# Editing a minibinder against a Marinomonas DUF5675 protein

Our target is a DUF5675 domain-containing protein from Marinomonas, possibly just one domain of it: MGNNTHVRIKLDRQETSANATRGVLTIGGKAGTWYILEPSGPDSTMEGSDQRIPQGTYRVTSYSSPKYPDAFELKDVPGRTYILIHPGNFHSNTEGCLMPGKVKMSDNNDLAVGRSRVAFNEIKAHLAGAQRITIEISNSMTGDASE

Our starting design is an 85-residue minibinder: MSREASSIVLRAIRSLLTPEGLEYLRQHADEIAPRLEEIARGVSDQSGAGFRIVEFLDAVDDGDLEAARTTFDALERFIREHRRQ

Predicted structure:
């Protein structure tokens, strides 16, 4: 069967806390949902700020390095570099990246996710063979009303 | 969750830390995780409890019985030591 030429990921940010943002990720044409943990807001174009990236649509490519041998990178994020999708359960595991999870968890009064490696591997399987991958990120936290 | 209900959940999970039970835990991890999270909300150091839940679930997901037993022991000890009173 021919492979998907363009896989479209949507991330709908729904909750925020002192140090984290948690959203729901879906992949167009695929069953299932996942959670994504990110740093807290506001949306930021400042490198090294440990804040979530701006809303928008970004191209996603495979990424590999000694520290992250199996990851994805969001390309052309305004003012930001090395914004990755990789496993991790708590905001302290990274400085700006997107960390998938199968379940919601708490970290004191902060948002967290659980079973991140399982979630990451499921997402990776859906992206396999795609010629183009994009992620559309939207803020649904109305004035942080979810908090 | 009551102390009694928490104890029942924890004992049930412990009884499944066998070669046969580990696969059941892995297959039902999405249902088990919220129960552990609920128990963690009853302790004074939720961050420390959450970390230990993650380690336990990772061990279960890896199919590593020895690690699952070790991390679950650590989780149970942590819950007992930090129970809100």
């Amino acid at each position: 069967m021919g492979n998907n030429t363009h896989v479209r990921i949507k991330l709908d940010r729904q909750e925020t806390s002192a140090n984290a943002t948690r959203g729901v990720l879906t992949i167009g044409g695929k069953a299932g949902t996942w959670y994504i943990l990110e740093p807290s807001g506001p949306d930021s174009t400042m490198e090294g700020s440990d804040q979530r990236i701006p809303q928008g649509t970004y191209r996603v490519t495979s990424y590999s390095s000694p520290k992250y041998p199996d990851a994805f990178e969001l390309k052309d994020v305004p003012g930001r570099t090395y914004i990755l999708i990789h496993p991790g359960n708590f905001h302290s595991n990274t400085e700006g990246c997107l960390m998938p999870g199968k379940v919601k968890m708490s970290d004191n009064n902060d948002l967290a996710v659980g079973r991140s490696r399982v979630a990451f591997n499921e997402i990776k399987a859906h992206l396999a063979g795609a010629q183009r991958i994009t992620i559309e990120i939207s803020n649904s936290m109305t004035g942080d009303a979810s908090e | 969750m009551s102390r009694e209900a928490s104890s029942i959940v924890l004992r049930a999970i412990r009884s499944l830390l066998t070669p046969e039970g580990l696969e059941y835990l892995r297959q039902h991890a999405d249902e088990i995780a919220p129960r552990l999270e609920e128990i963690a909300r009853g302790v004074s150091d939720q961050s420390g409890a959450g970390f230990r839940i993650v380690e336990f679930l990772d061990a279960v997901d890896d199919g590593d019985l020895e690690a699952a037993r070790t991390t679950f022991d650590a989780l149970e000890r942590f819950i007992r030591e930090h129970r809100r009173q």

The site includes target strand residues K102 to D107, loop residues N89, F90, N108 and R115, and helical R117 and V118. Every residue I number above 85 is the target's, and the rest are the binder's.

From the binder's second helix, A29, D30, A33 and E37 meet R115 and the strand. S47, in a loop, reaches D107. On the third helix, F51, I53 and V54 cover N89, F90 and M105, while L57, D58, D61 and D62 face R115, R117 and V118.

All the structures and binding effects here come from computation, not experiment. We compare each variant with the best design so far, the parent.

## A29Y, D30Q and F51V

In silico, A29Y, D30Q and F51V should sharply lower affinity. No reliable pose emerges, so we can only reason from the parent. Tyrosine adds bulk where A29 rests against R115, glutamine cannot keep D30's salt bridges to K102 and R115, and valine offers F90 less surface. We keep the starting design.

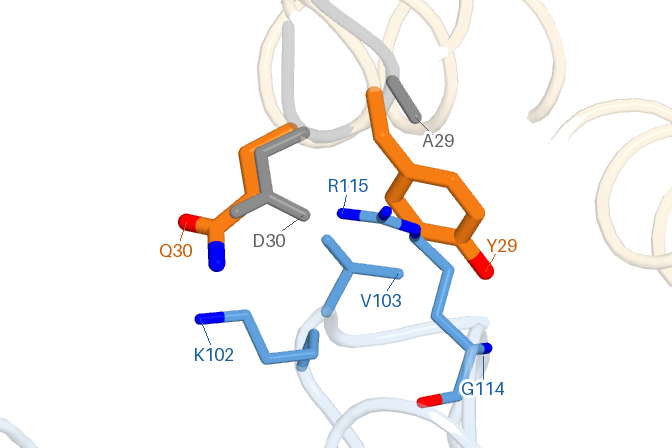
D30Q and A29Y, overlaid on the parent's pose near K102, V103 and R115, with old side chains gray, new ones orange and target residues blue. Throughout, dashed lines are the polar contacts of just the one model drawn; a bond that most other predictions lack is treated as absent in the text.

## A29V and D62G

With A29V and D62G, predicted affinity falls far below the parent's, and the binder cannot be placed with confidence. Branched valine may crowd R115, while glycine removes D62's salt bridge to R117 and tends to loosen helices. Neither edit stays.

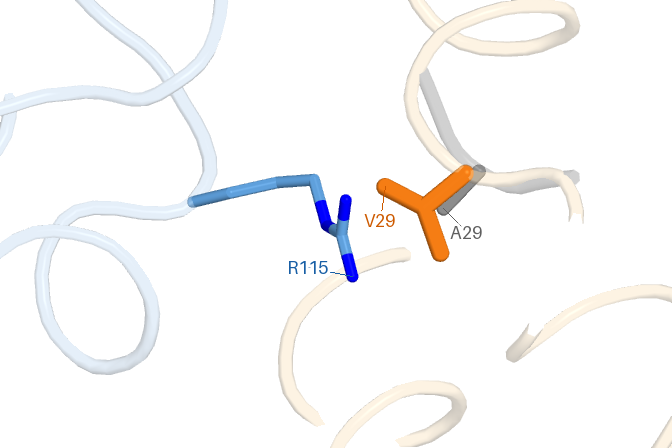
A29V beside R115, overlaid on the parent's pose.

## A29S, Q46N and D62L

Adding A29S, Q46N and D62L should make binding much weaker, and again the pose is uncertain. Serine puts a hydroxyl beside R115, asparagine shortens a loop residue that only grazes N108, and leucine cannot pair with R117's charge. Serine is small, so bulk at 29 is unlikely to be the whole story. We discard all three.

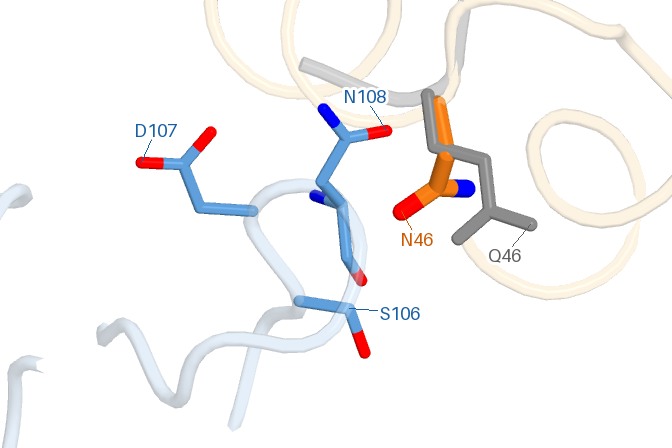
Q46N near S106, D107 and N108, overlaid on the parent's pose.

## R26N and L57F

Following R26N and L57F, the binder is expected to bind less tightly. Position 26 only brushes R115, before and after. L57 sits against that arginine, but phenylalanine hardly reaches it, suggesting that a rigid ring fits less well than leucine. The parent stands.

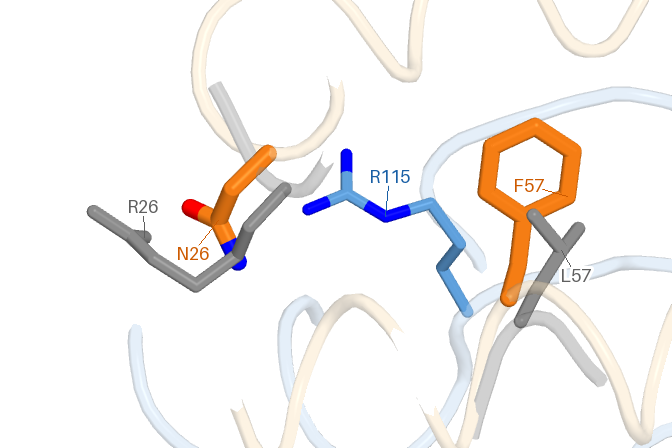
L57F and R26N beside R115.

## R26E and E37Q

In silico, R26E and E37Q should cost a great deal of affinity, and they leave no dependable pose. An acid near R115 sounds attractive, and glutamine could still hydrogen-bond to S106, as E37 does while resting on M105. The old contacts do not explain this result, and we drop the pair.

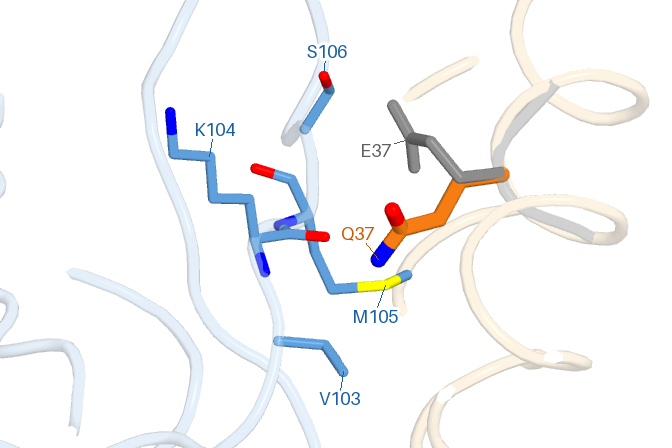
E37Q beside the strand from V103 to S106, overlaid on the parent's pose.

## D30N and F51Y

The variant with D30N and F51Y has higher predicted affinity and becomes our parent. N30 stays against V103, leaves K102, and swaps the salt bridge to R115 for a hydrogen bond. Y51 only skims F90, where phenylalanine sat firmly. Perhaps a neutral amide is easier to bury beside V103 than an acid, but we cannot separate the two edits.

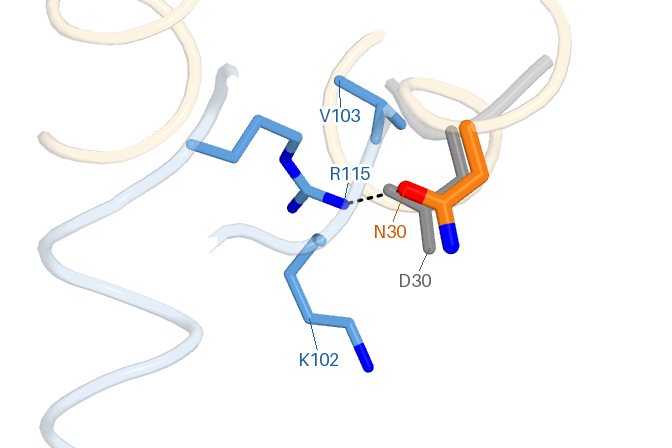
D30N with K102, V103 and R115.

## Y51Q and D62L

Adding Y51Q and D62L should weaken binding. Q51 actually makes fuller contact with F90, but L62 has no lasting partner, and nearby D58 also loses its packing and salt bridge with R117. I suspect the cost lies in letting go of that arginine. We keep Y51 and D62.

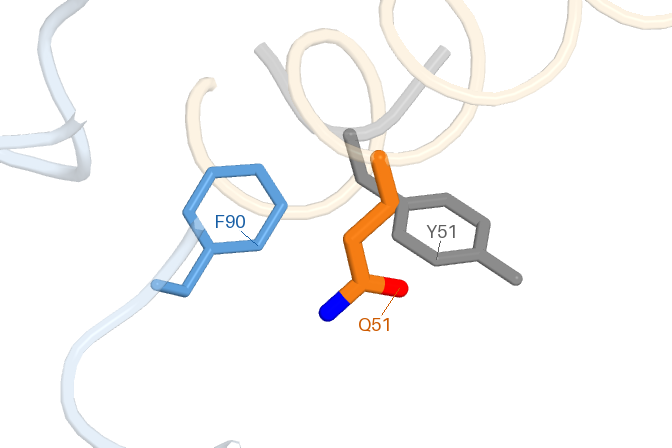
Y51Q beside F90.

## R26K and S47R

Following R26K and S47R, the model expects a looser complex. Lysine keeps the charge at 26 and the marginal contact with R115. R47 lies against D107, losing serine's hydrogen bond without forming a salt bridge. Opposite charges, you see, do not automatically pair. Either edit could be responsible, and the parent is unchanged.

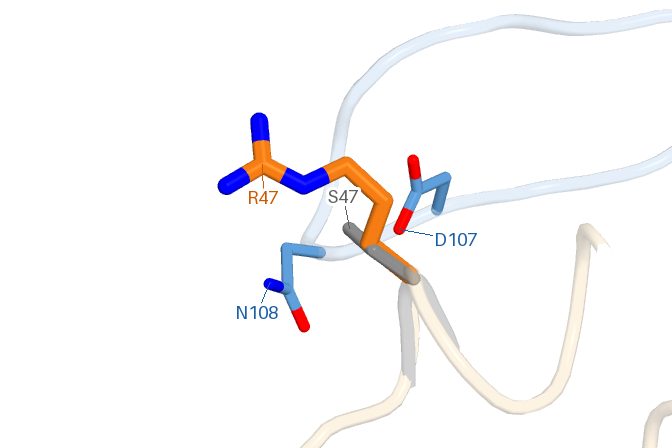
S47R near D107 and N108.

## N30Y and E37Q

In silico, N30Y and E37Q should reduce affinity greatly, with no trustworthy pose to inspect. Tyrosine may be too large for the spot where N30 meets V103 and hydrogen-bonds to R115. The effect of glutamine beside M105 and S106 remains unclear. We take neither forward.

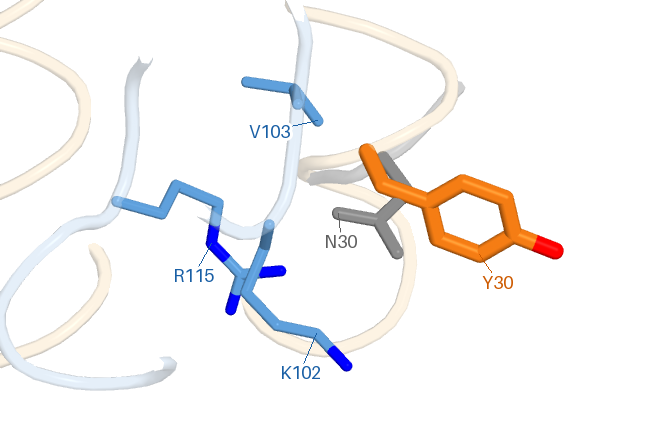
N30Y near K102, V103 and R115, overlaid on the parent's pose.

## E37Q, S47K and D58N

With E37Q, S47K and D58N, predicted affinity roughly matches the parent's. Q37 keeps M105, gives up the S106 side chain, and hydrogen-bonds to the backbone of K104 as well as S106. An amide can both donate and accept, which suits an exposed strand edge.

K47 lies against D107 without serine's hydrogen bond, and N58 leaves R117 to hydrogen-bond with N89. Elsewhere, V54 gains contact with M105, and D61 nestles against R115. Gains and losses may cancel, and the parent stays.

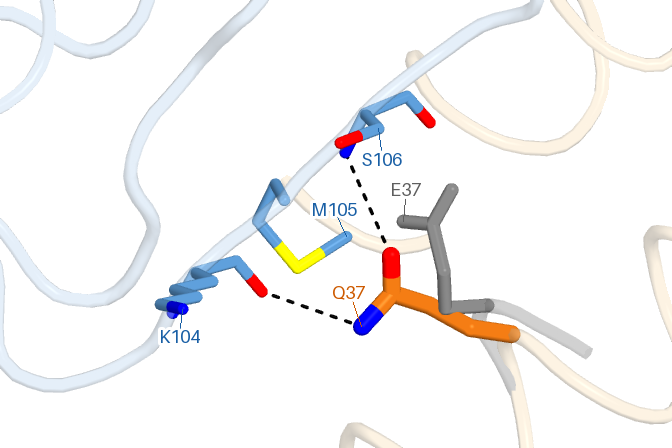
E37Q with K104, M105 and S106.

## A29K and Q46R

Adding A29K and Q46R should make binding far weaker, and the pose is unresolved. Lysine puts a long, positive side chain where alanine meets the positive R115, a plausible source of repulsion. Arginine replaces a glutamine that only brushes N108 and N109. We set both aside.

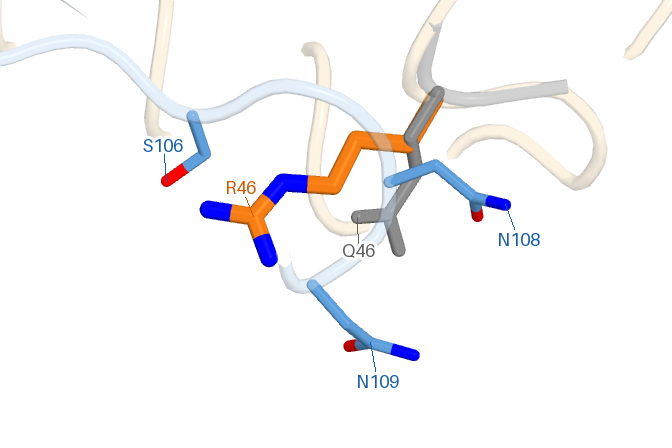
Q46R near S106, N108 and N109, overlaid on the parent's pose.

## S47R and Y51G

Following S47R and Y51G, the binder is predicted to bind more tightly, and we adopt both. R47 gives up serine's hydrogen bond to D107 and settles against N108. G51 makes only glancing contact with F90 and D107.

Remember that S47R accompanied a predicted loss when paired with R26K on this same parent, so its companion matters. Removing the ring at 51 may let the binder seat itself differently, though the contacts do not establish that.

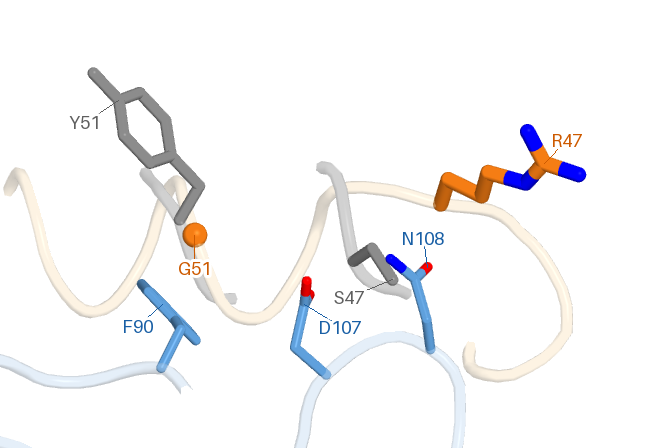
S47R and Y51G with F90, D107 and N108.

## G50Y and D61W

In silico, G50Y and D61W should lower affinity steeply, and no convincing pose is found. In the parent, G50 comes close enough for its backbone to hydrogen-bond to D107, probably leaving little room for a ring. Tryptophan removes D61's salt bridge to R115 and adds bulk beside V118. We retain the parent.

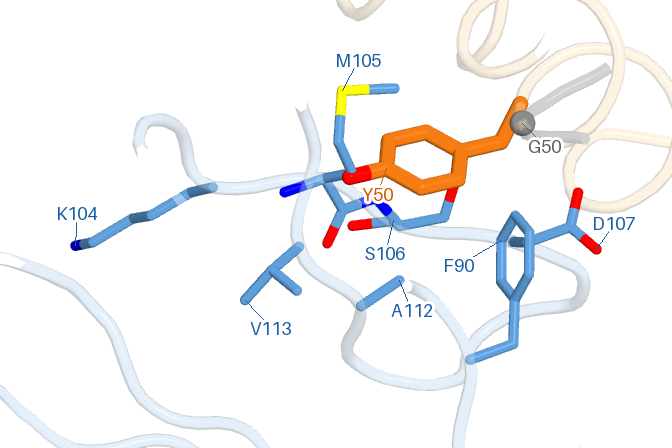
G50Y near F90, K104 to D107, and V113, overlaid on the parent's pose.

## E37Y and S44L

The variant carrying E37Y and S44L shows a large drop in computed affinity. Y37 still touches M105 but loses S106, including the hydrogen bond to its backbone. Position 44, previously without a steady partner, gains a backbone-to-backbone hydrogen bond with N108, while R47 loses its contact there. A ring seems a poor substitute for a compact polar tip at 37, and we keep neither edit.

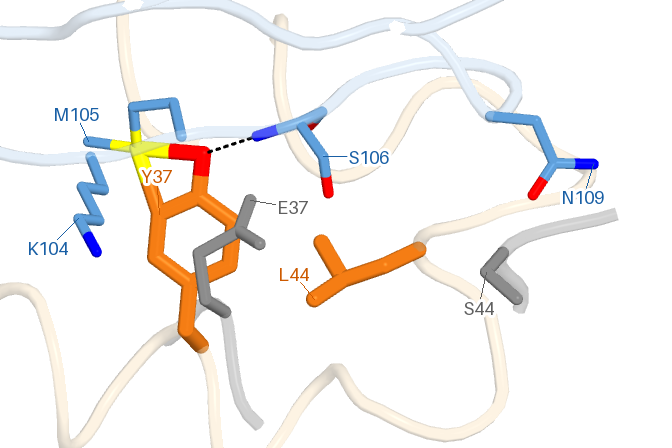
E37Y and S44L with K104, M105, S106 and N109.

## A29Q, N30D and E37D

Adding A29Q, N30D and E37D should weaken binding considerably. Yet the contacts look respectable. Q29 still rests on R115, and D30 forms a salt bridge with it, though it leaves V103. D37 keeps M105 and S106 and adds a hydrogen bond to the serine's side chain. R47 trades N108 for a salt bridge with D107, and Q46 moves against N108.

Strain at 29 or the lost V103 contact might matter, but the contacts do not explain so large a drop. The parent remains.

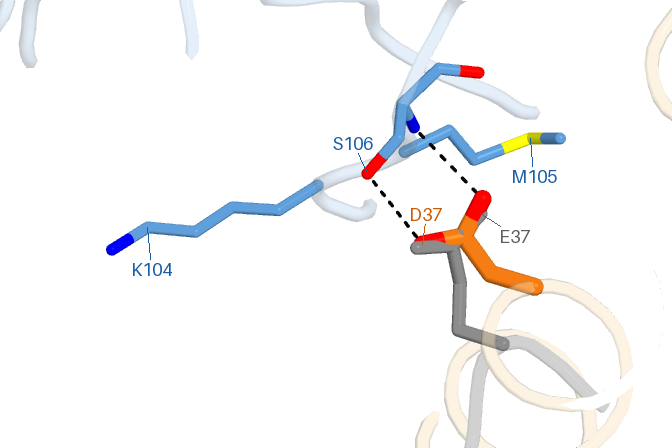
E37D with K104, M105 and S106.

## Y24R, E37Q and A49V

Following Y24R, E37Q and A49V, the binder should hold the target more tightly, and this becomes the parent. Q37 again rests on M105 and hydrogen-bonds to the backbone of K104 and S106. Position 24 has no steady target contact either way, position 49 still only grazes D107, and R47 loses N108.

Q37 is the clearest gain at the interface, but E37Q has also appeared in one roughly neutral variant and two large predicted losses. Credit belongs to the combination.

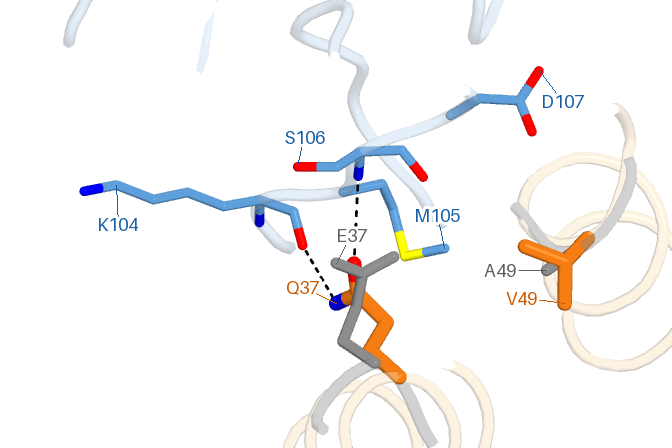
E37Q and A49V with the strand from K104 to D107.

## A33R and D61L

In silico, A33R and D61L should cut affinity sharply, and the binder has no well-defined placement. Arginine is probably too long for the spot where A33 meets V103. Leucine might suit V118, but it forfeits D61's salt bridge to R115. Both edits are dropped.

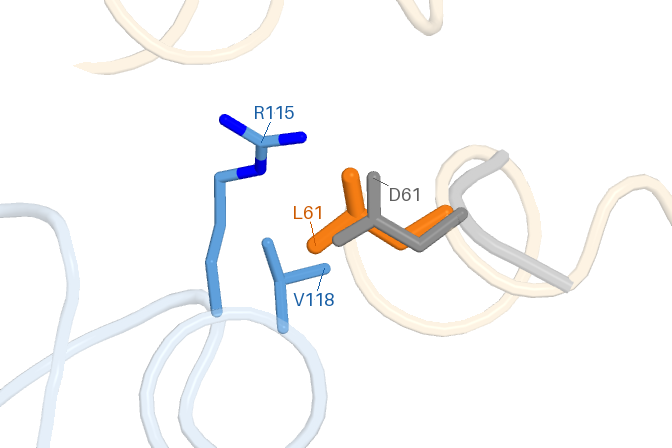
D61L near R115 and V118, overlaid on the parent's pose.

## The best design

The best design overall carries Y24R, D30N, E37Q, S47R, A49V and F51G. Its modelled interface is confident, and its predicted binding is far better than the start's. Here is its sequence: MSREASSIVLRAIRSLLTPEGLERLRQHANEIAPRLQEIARGVSDQRGVGGRIVEFLDAVDDGDLEAARTTFDALERFIREHRRQ

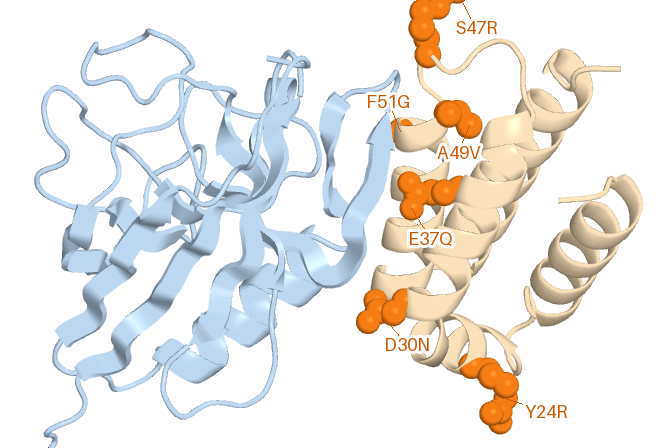
The final complex, with the target pale blue, the binder pale orange and side chains that differ from the start as orange spheres.

## What this target wants

Along the target's strand, the predictions favor a close fit: alanine at 33 against V103, glutamine at 37 bonding to the K104 and S106 backbone, and glycine at 50 with its backbone reaching D107. I53 on M105 and V54 on N89 and F90 supply hydrophobic contact, though neither was varied. F90 does not appear to need a ring at 51.

Around the target's arginines, the predictions favor a mix of packing and polar partners. R115 takes alanine at 29, leucine at 57, a salt bridge from D61 and a hydrogen bond from N30, which also touches V103. D58 and D62 pair with R117, although D58N was tolerated in one combination. R26 sits near the like charge of R115, yet every variant replacing it fared worse.

The predictions argue against replacing A29, putting bulky side chains at 30, 33, 37 or 50, and removing the acids at 61 and 62. Every edit came with companions, so treat these as inferences, and judge any new contact by how the whole design fares.